Client: How does an antibody grip a surface where oily leucine and phenylalanine side chains lie among charged arginines and glutamates? That is the problem at this site on the calponin-homology domain of human Rho guanine nucleotide exchange factor 7.

The target is: MNSAEQTVTWLITLGVLESPKKTISDPEGFLQASLKDGVVLCRLLERLLPGTIEKVYPEPRSESECLSNIREFLRGCGASLRLELLFPPSQPPQHLVTTILLSASTFDANDLYQGQNFNKVLSSLVTLNKVTA

The starting Fv is: VH: QVQLVQSGAEVKKPGASVKVSCKASGYTRHLRMINWMRQAPGQGLEWMGWIDIHRRYATYADKFQGRVTFTLDTSISTAYMELSRLRSDDTAVYYCARLGFIPDTIDVVLDIWGQGTLVTVSS VL: DVVMTQSPLSLPVTLGQPASISCRSSQSVVDEDGDSLLHWYLQKPGQSPQLLIYLASNRASGVPDRFSGSGSGTDFTLKISRVEAEDVGVYYCMQMQPGRITFGQGTKLEIK

In silico complex, binder last:
């Protein structure tokens, strides 16, 4: 299974992405289309780090609402990192959480929405999948 | 939207313990960290520590290490602060406050505070 | 430990006149991004503290524009351009270094 297929399977298993009705011939294209509105990314972050997502358009109807959702995911990643840096636990959290949040915060909304650099998005999700498995 | 309601005033004798509750209402799933502060009569604010609601661990200020414990009962959305071996200089108003995100930033600040709980320690 | 020192500790002011409160930290409170992790709170009589200024210079929601904050590194100032009766209370600066929160001693503002 390639990394896009593994990521699709992982997100479905987490319950943040709906299972497709048909076999997927283009897992990367399907993943970009499924993530494009930002809703699945916000659900993912809320599942992994509850309380970091504040405002989501659950049925976005415009490009600006989709981009707002993606930017809310990115803000939530940065905010979670900020919390860990300001209020470190007695034993530091595994560096993996921090690394994932930093990786996710390095792509911008149009890397996903317009597909300008989907490789950054996929790399972030692959890393996150590895550390939560 | 989130409100923090604390338990009522308490009078305790030296050597006893007190447990102050801080109940969250509203959109409590956005509640990540609770900080505890106290304020002795006529004096300033003093930070006691914090508890992470989701990771369920706490950090205590050095002055209170070994005497204070923060706990949670997530079934009723309530955080607790217990201070043991009370002395008269523990007389203070005790506050809980949430650590909230500043809109459109990654920064956090104590934005919502409970009403305070007066604890009086006297013989 | 970071020590936060406010001056003055008592500030009687005539209505409509300006007020200025100083906060000095024993160490820099600047983070890796250059932001000053220094905040101002007002505790009105009988109330819990409420956020006034965050990150040295940004007004919290609902705070009138007569309040302003400035400063960097270790020296910070809160200014009120025209004091009103509702501004009475104790003003605290607060810093947020990793692992610790520290408050200044407070400045009691009163109308004379």
């Amino acid at each position: 299974m390639n990394s896009a297929e593994q990521t699709v399977t992982w997100l479905i298993t987490l319950g943040v992405l709906e299972s497709p009705k048909k076999t997927i011939s283009d897992p990367e294209g399907f993943l970009q289309a499924s993530l494009k509105d930002g809703v699945v990314l916000c659900r993912l972050l809320e599942r992994l780090l509850p309380g970091t997502i504040e405002k989501v358009y659950p049925e976005p109807r415009s490009e600006s609402e989709c981009l707002s959702n993606i930017r809310e995911f990115l803000r939530g990643c940065g905010a979670s990192l900020r919390l860990e840096l300001l209020f470190p636990p007695s034993q530091p959290p595994q560096h993996l959480v921090t690394t994932i949040l930093l990786s996710a915060s390095t792509f911008d909304a149009n890397d996903l929405y317009q597909g300008q650099n989907f490789n950054k998005v996929l790399s972030s999700l692959v890393t996150l999948n590895k550390v939560t498995a | 939207q989130v409100q923090l309601v604390q338990s009522g005033a308490e009078v305790k004798k030296p050597g006893a313990s007190v447990k102050v509750s801080c109940k969250a209402s509203g959109y409590t799933r956005h509640l990540r960290m609770i900080n505890w502060m106290r304020q002795a009569p006529g004096q300033g604010l003093e930070w006691m520590g914090w508890i992470d609601i989701h990771r369920r661990y706490a950090t205590y200020a050095d002055k209170f290490q070994g005497r204070v414990t923060f706990t949670l009962d997530t079934s009723i959305s309530t955080a607790y602060m217990e201070l043991s071996r009370l002395r008269s200089d523990d007389t203070a108003v005790y506050y809980c406050a949430r650590l909230g995100f500043i809109p459109d930033t990654i920064d956090v600040v104590l934005d919502i505070w409970g009403q305070g709980t007066l604890v009086t320690v006297s013989s | 430990d970071v020590v936060m020192t406010q001056s003055p500790l008592s500030l009687p002011v005539t209505l409509g006149q300006p007020a200025s409160i100083s906060c000095r930290s024993s160490q820099s409170v600047v983070d890796e991004d250059g932001d000053s992790l220094l905040h101002w709170y007002l505790q009105k009589p009988g109330q819990s503290p409420q956020l006034l200024i965050y990150l040295a210079s940004n007004r919290a929601s609902g705070v009138p524009d007569r309040f302003s904050g400035s400063g960097s590194g270790t020296d910070f100032t809160l200014k009120i351009s025209r004091v009103e009766a509702e501004d009475v209370g104790v003003y605290y600066c607060m810093q947020m270094q990793p692992g610790r929160i520290t408050f200044g001693q407070g400045t009691k503002l009163e109308i004379k």

Consultant: Covering oily groups generally pays, while burying charges without partners costs. Every structure and binding effect here is computed rather than measured. H: and L: mark the antibody's heavy and light chains, target residues have no prefix, and numbering is sequential along each chain.

Client: What comes of H:R29→L in CDR-H1 with L:I101→W in CDR-L3?

Consultant: Predicted binding is weaker, so the start remains the working design. H:R29 has a salt bridge to E46, which leucine cannot make, and L:I101 rests against F87, where tryptophan may be too bulky. The new pose is too uncertain to confirm either explanation.

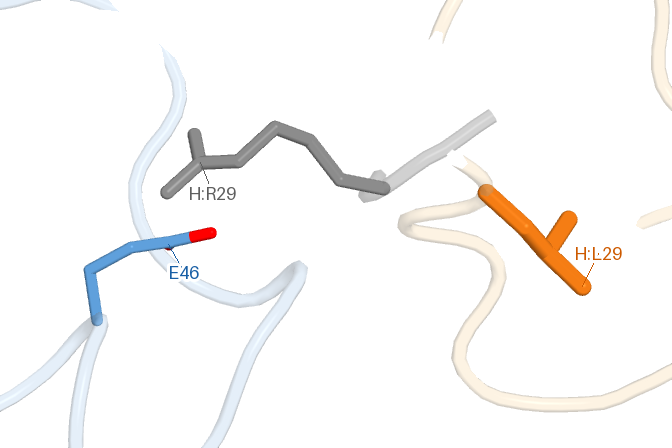
H:R29→L near E46, with the old side chain gray, the new one orange and target residues blue. Here and below, any dashes link polar atoms that lie close in one sampled model; the text counts only contacts that most of the models share.

Client: And H:H30→T, in CDR-H1?

Consultant: Predicted binding is essentially unchanged, so histidine stays. Threonine gives up a hydrogen bond to the I53 backbone and only grazes G51, though new CDR-H2 bonds to F87 and S90 may compensate.

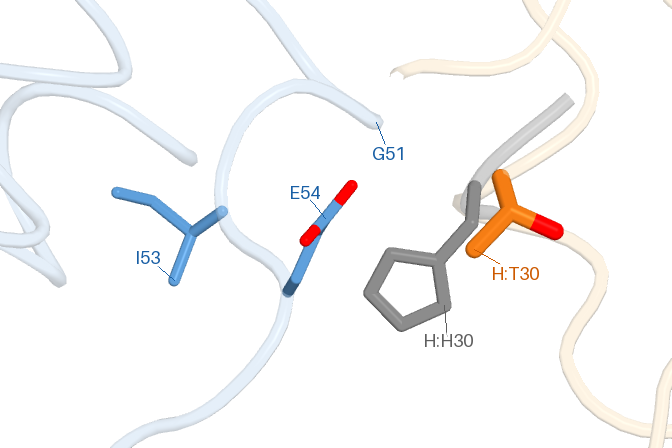
H:H30→T beside G51, I53 and E54.

Client: Suppose H:H30→T comes with L:E32→S in CDR-L1?

Consultant: The pair is computed to be neutral and is not kept. The I53 bond goes again, suggesting it is dispensable, and neither residue at L:32 steadily engages the target.

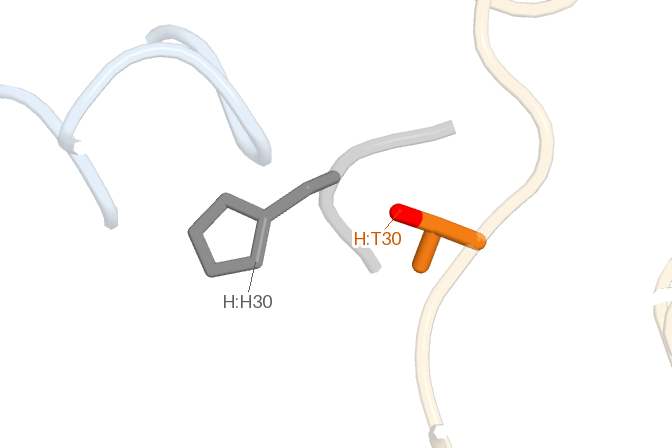
H:H30→T, with the old binder laid onto the new pose.

Client: What about H:R32→Q, H:M33→L, H:D52→R and L:D33→Y?

Consultant: Predicted binding is stronger, and all four enter the working design. H:Q32 keeps arginine's contact with L83 and adds a hydrogen bond to the P50 backbone. H:L33 holds F87 but lets go of L83. In CDR-H2, where aspartate has no steady partner, H:R52 pairs with E84 and bonds to the F87 backbone. L:Y33 lies against R82, which aspartate only brushes. Better charge matching near E84 plausibly helps, but no substitution is isolated.

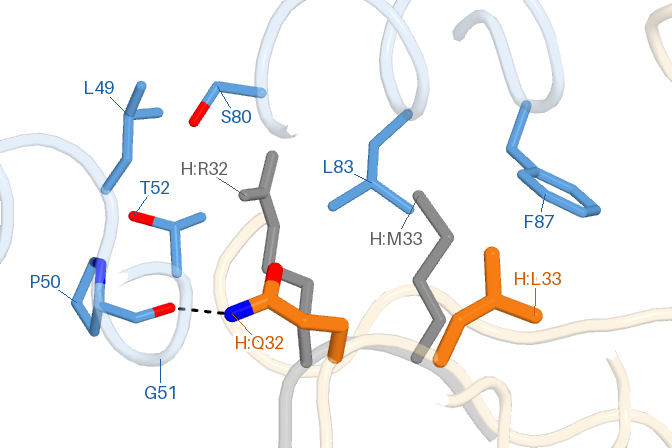
H:R32→Q and H:M33→L among P50, G51, L83 and F87.

Client: How do H:Q32→P, H:L33→N, H:R56→G and L:P98→Q fare?

Consultant: They are computed to be unfavorable and are dropped. Proline cannot donate glutamine's bond to P50, and polar asparagine scarcely reaches F87; either loss could matter. H:56 has no steady contact either way, and L:98 stays marginal near L86.

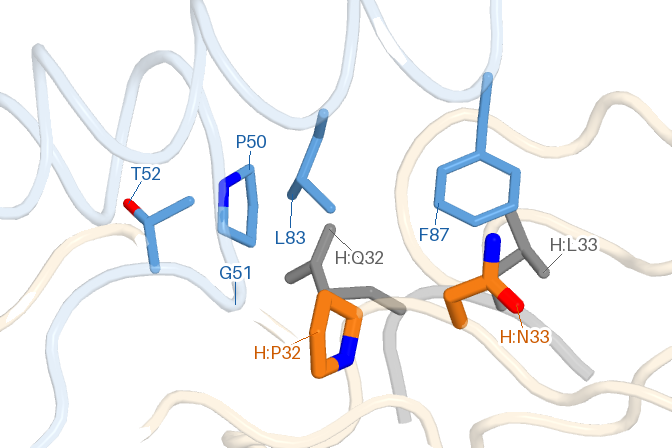
H:Q32→P and H:L33→N near P50, G51, L83 and F87.

Client: And a round of H:L33→Q, L:E32→S, L:Y33→D and L:P98→K?

Consultant: Predicted binding holds level, and the working design stands. H:Q33 loosens the hold on F87, and L:S32 loses a faint touch on L85. However, L:D33 replaces ring contact with a salt bridge to R82, and L:K98 bonds to L86 backbone to backbone. Gains and losses may cancel.

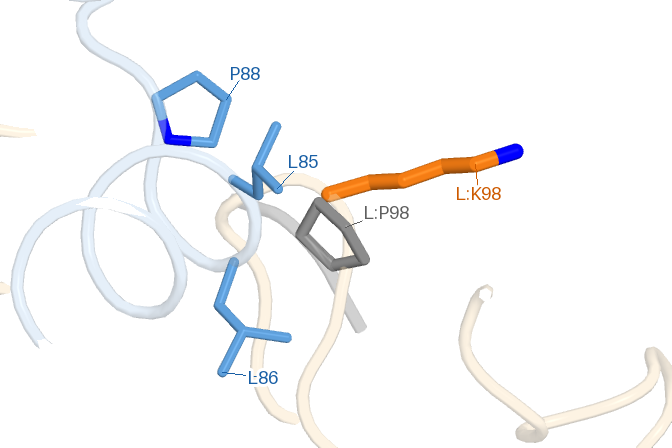
L:P98→K beside L85, L86 and P88.

Client: What does H:D104→G do in CDR-H3?

Consultant: It makes predicted binding slightly stronger and is carried forward. Aspartate merely skims R75, whereas glycine's backbone hydrogen-bonds to E54. Removing a negative side chain and freeing the backbone may let the loop approach that glutamate.

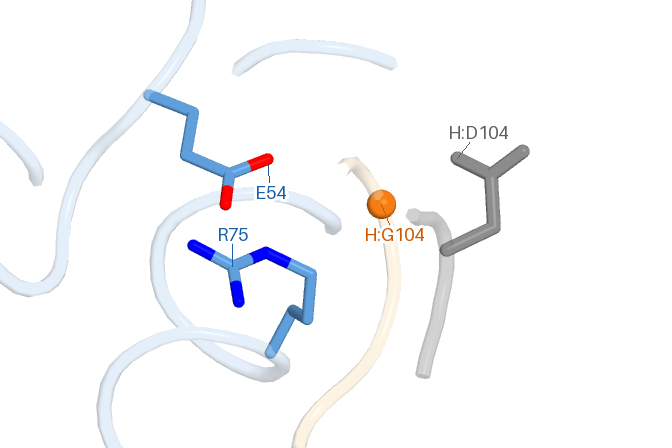
H:D104→G with E54 and R75.

Client: Then H:H54→I, H:T105→S, H:V108→L and L:P98→Q?

Consultant: This set is computed to be slightly unfavorable and is set aside. H:54 still meets P50, H:105 keeps its backbone bond to R75, and the larger H:L108 sits more fully against L83 and F87. But L:Q98 retreats from L86, and the backbone bonds from L:G99 to L86 and H:G104 to E54 disappear. The added oily contact apparently does not cover the costs.

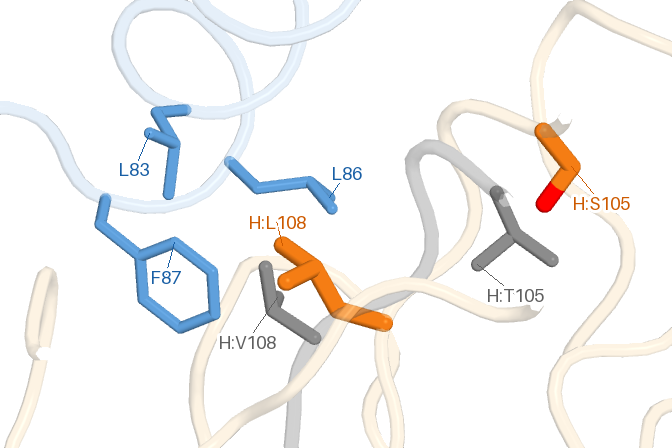
H:V108→L and H:T105→S, with L83, L86 and F87.

Client: What of H:H30→T, H:Q32→Y, L:E32→S and L:P98→Q?

Consultant: Slightly weaker binding is predicted, so none is adopted. Tyrosine spreads over G51, T52 and L83, retaining glutamine's backbone bond to G51 but not the one to P50. H:T30 loses the I53 bond, L:Q98 loosens from L86, and L:S32 sheds faint contacts. The blame cannot be apportioned.

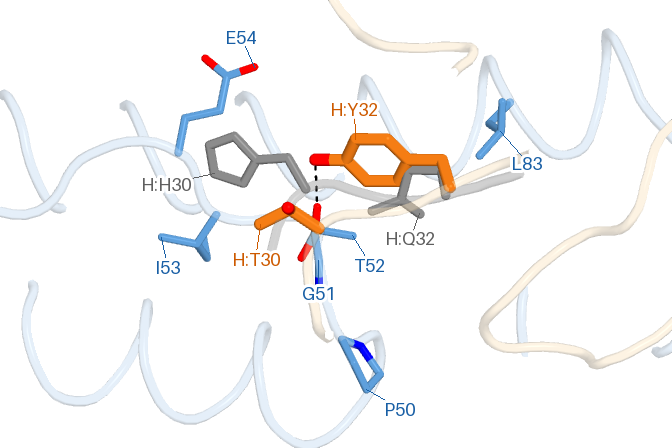
H:Q32→Y and H:H30→T beside the P50 to E54 stretch and L83.

Client: And H:T105→S alone, in CDR-H3?

Consultant: Predicted binding is weaker, and threonine stays. Both residues bond to R75 through their backbone, so the local contact does not explain it. Elsewhere, H:F101 leaves L83, L:Y33 leaves R82 and H:R55 leaves E84. Perhaps threonine's branched side chain steadies the loop and the pose.

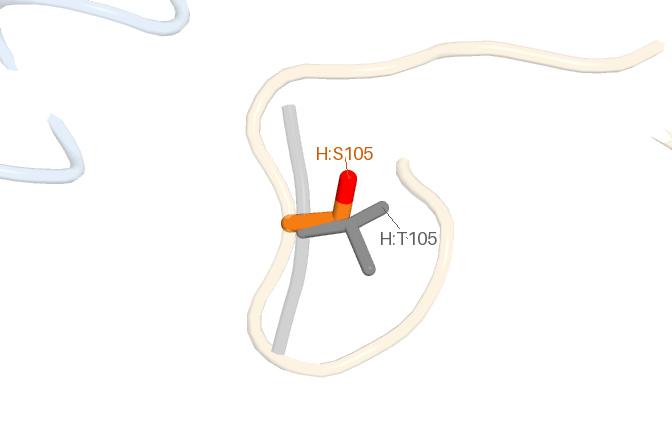
Close-up of H:T105→S.

Client: How about H:R55→V in CDR-H2?

Consultant: That is computed to be unfavorable, so arginine remains. Its salt bridge with E84 vanishes, and short, uncharged valine finds no steady partner. Losing the charge pair is the likely cost, even with H:R52 still present.

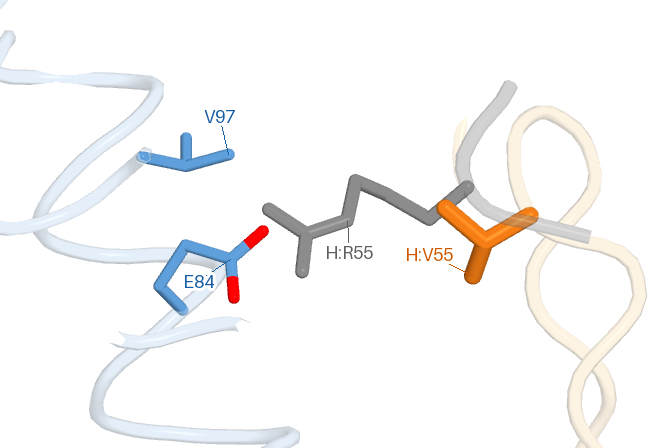
H:R55→V with E84 and V97.

Client: What happens with H:W50→Y, H:H54→M, H:R55→K and L:M96→L?

Consultant: Binding is predicted to be weaker, and the working design is unchanged. The contacts offer no clear reason. Lysine preserves the E84 salt bridge, H:Y50 keeps F87 and bonds to the P88 backbone, H:M54 adds L49 to P50, and L:L96 adds L86 to F87. More contact need not mean a better fit.

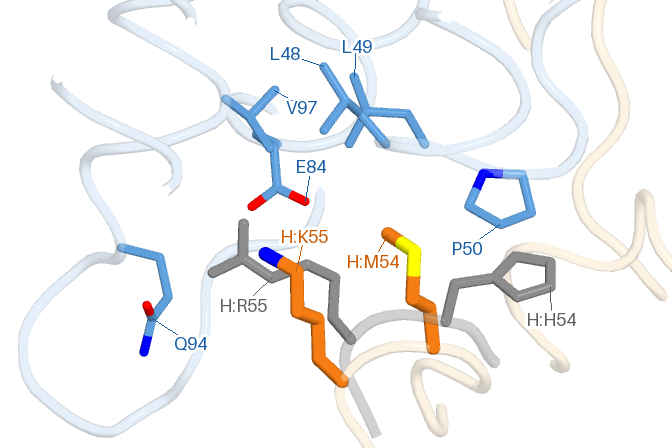
H:R55→K and H:H54→M near L49, P50 and E84.

Client: And H:I106→T in CDR-H3?

Consultant: Predicted binding is far weaker, so isoleucine is retained. It lies along the helix at G78, A79 and R82, while the smaller, polar threonine keeps G78 and A79 but misses R82. L:Y33 also parts from R82, and H:G104 from E54. This suggests that a substantial nonpolar side chain here seats the whole loop.

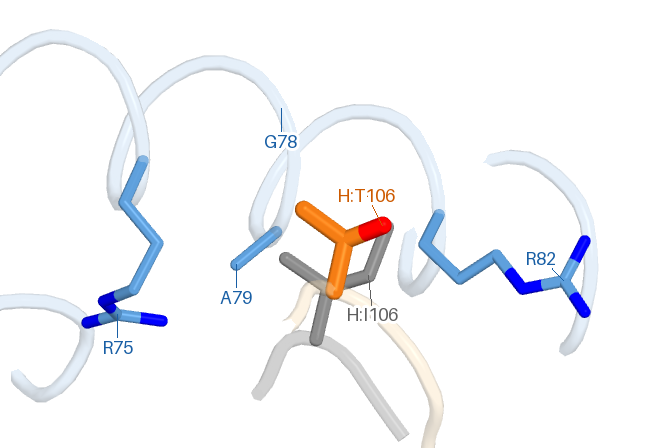
H:I106→T against R75, G78, A79 and R82.

Client: What follows from L:Y33→Q in CDR-L1?

Consultant: Little changes in predicted binding, and tyrosine stays. Glutamine only brushes R82, so the ring's fuller contact there seems optional.

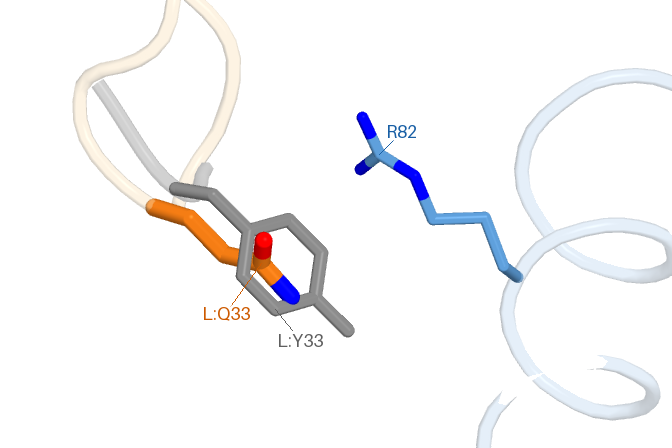
L:Y33→Q beside R82.

Client: And H:A58→T in CDR-H2 with H:L110→I in CDR-H3?

Consultant: The pair is computed to be favorable and joins the working design. Alanine has no steady contact, but H:T58 bonds through its backbone to S90. H:110 has no steady partner before or after. Meanwhile R82 gains a salt bridge from L:D35 and a backbone bond from H:I106. Both new side chains branch near the backbone and may adjust loop shape, though their effects cannot be separated.

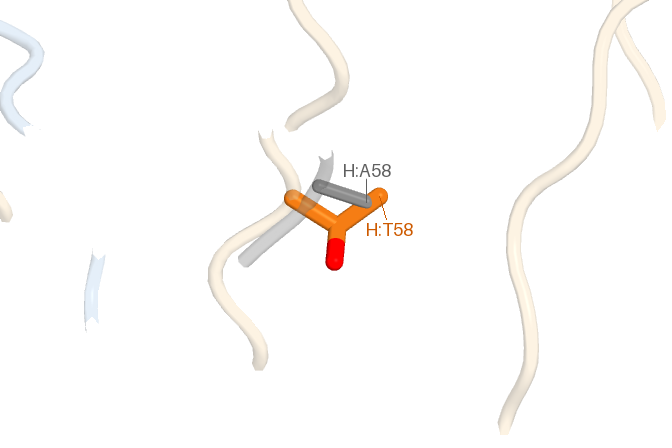
Close-up of H:A58→T.

Client: Which design comes out best overall?

Consultant: That one, carrying H:R32→Q, H:M33→L, H:D52→R, H:A58→T, H:D104→G, H:L110→I and L:D33→Y. Its predicted binding is far stronger than the start's, with moderate confidence in the modelled interface.

Its sequence is: VH: QVQLVQSGAEVKKPGASVKVSCKASGYTRHLQLINWMRQAPGQGLEWMGWIRIHRRYTTYADKFQGRVTFTLDTSISTAYMELSRLRSDDTAVYYCARLGFIPGTIDVVIDIWGQGTLVTVSS VL: DVVMTQSPLSLPVTLGQPASISCRSSQSVVDEYGDSLLHWYLQKPGQSPQLLIYLASNRASGVPDRFSGSGSGTDFTLKISRVEAEDVGVYYCMQMQPGRITFGQGTKLEIK

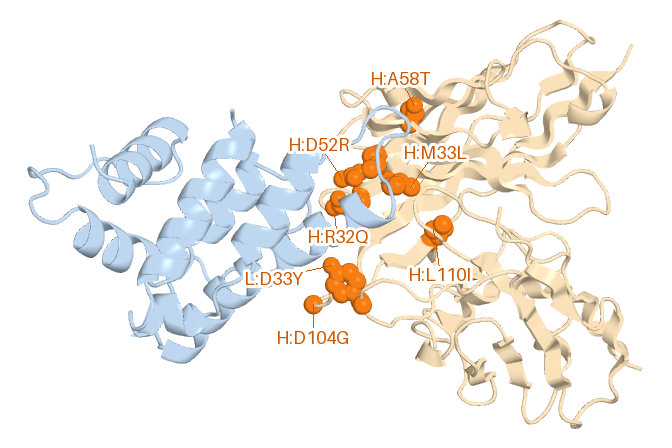
The whole final complex, with the target pale blue, the binder pale orange and side chains that differ from the start as orange spheres.

Client: So what does this target want from a binder?

Consultant: The predictions favor a nonpolar core flanked by matched charges. H:I106 lies on the helix, H:F101 covers A79 and L83, and H:L33, H:W50 and H:L99 surround F87. Arginines at H:52 and H:55 meet E84, while aspartates at H:107, L:31 and L:35 meet R82. Around them, H:Q32 donates a hydrogen bond to the target's backbone, and the backbones of H:G104, H:T58 and L:G99 reach E54, S90 and L86.

Single substitutions give the clearest guidance: the predictions favor isoleucine over threonine at H:106 above all, arginine over valine at H:55, threonine over serine at H:105 and, slightly, glycine over aspartate at H:104. H:30 and L:33 appear more forgiving. They argue against making the helix contact smaller and more polar, removing positive charge beside E84, or assuming that a conservative substitution is harmless.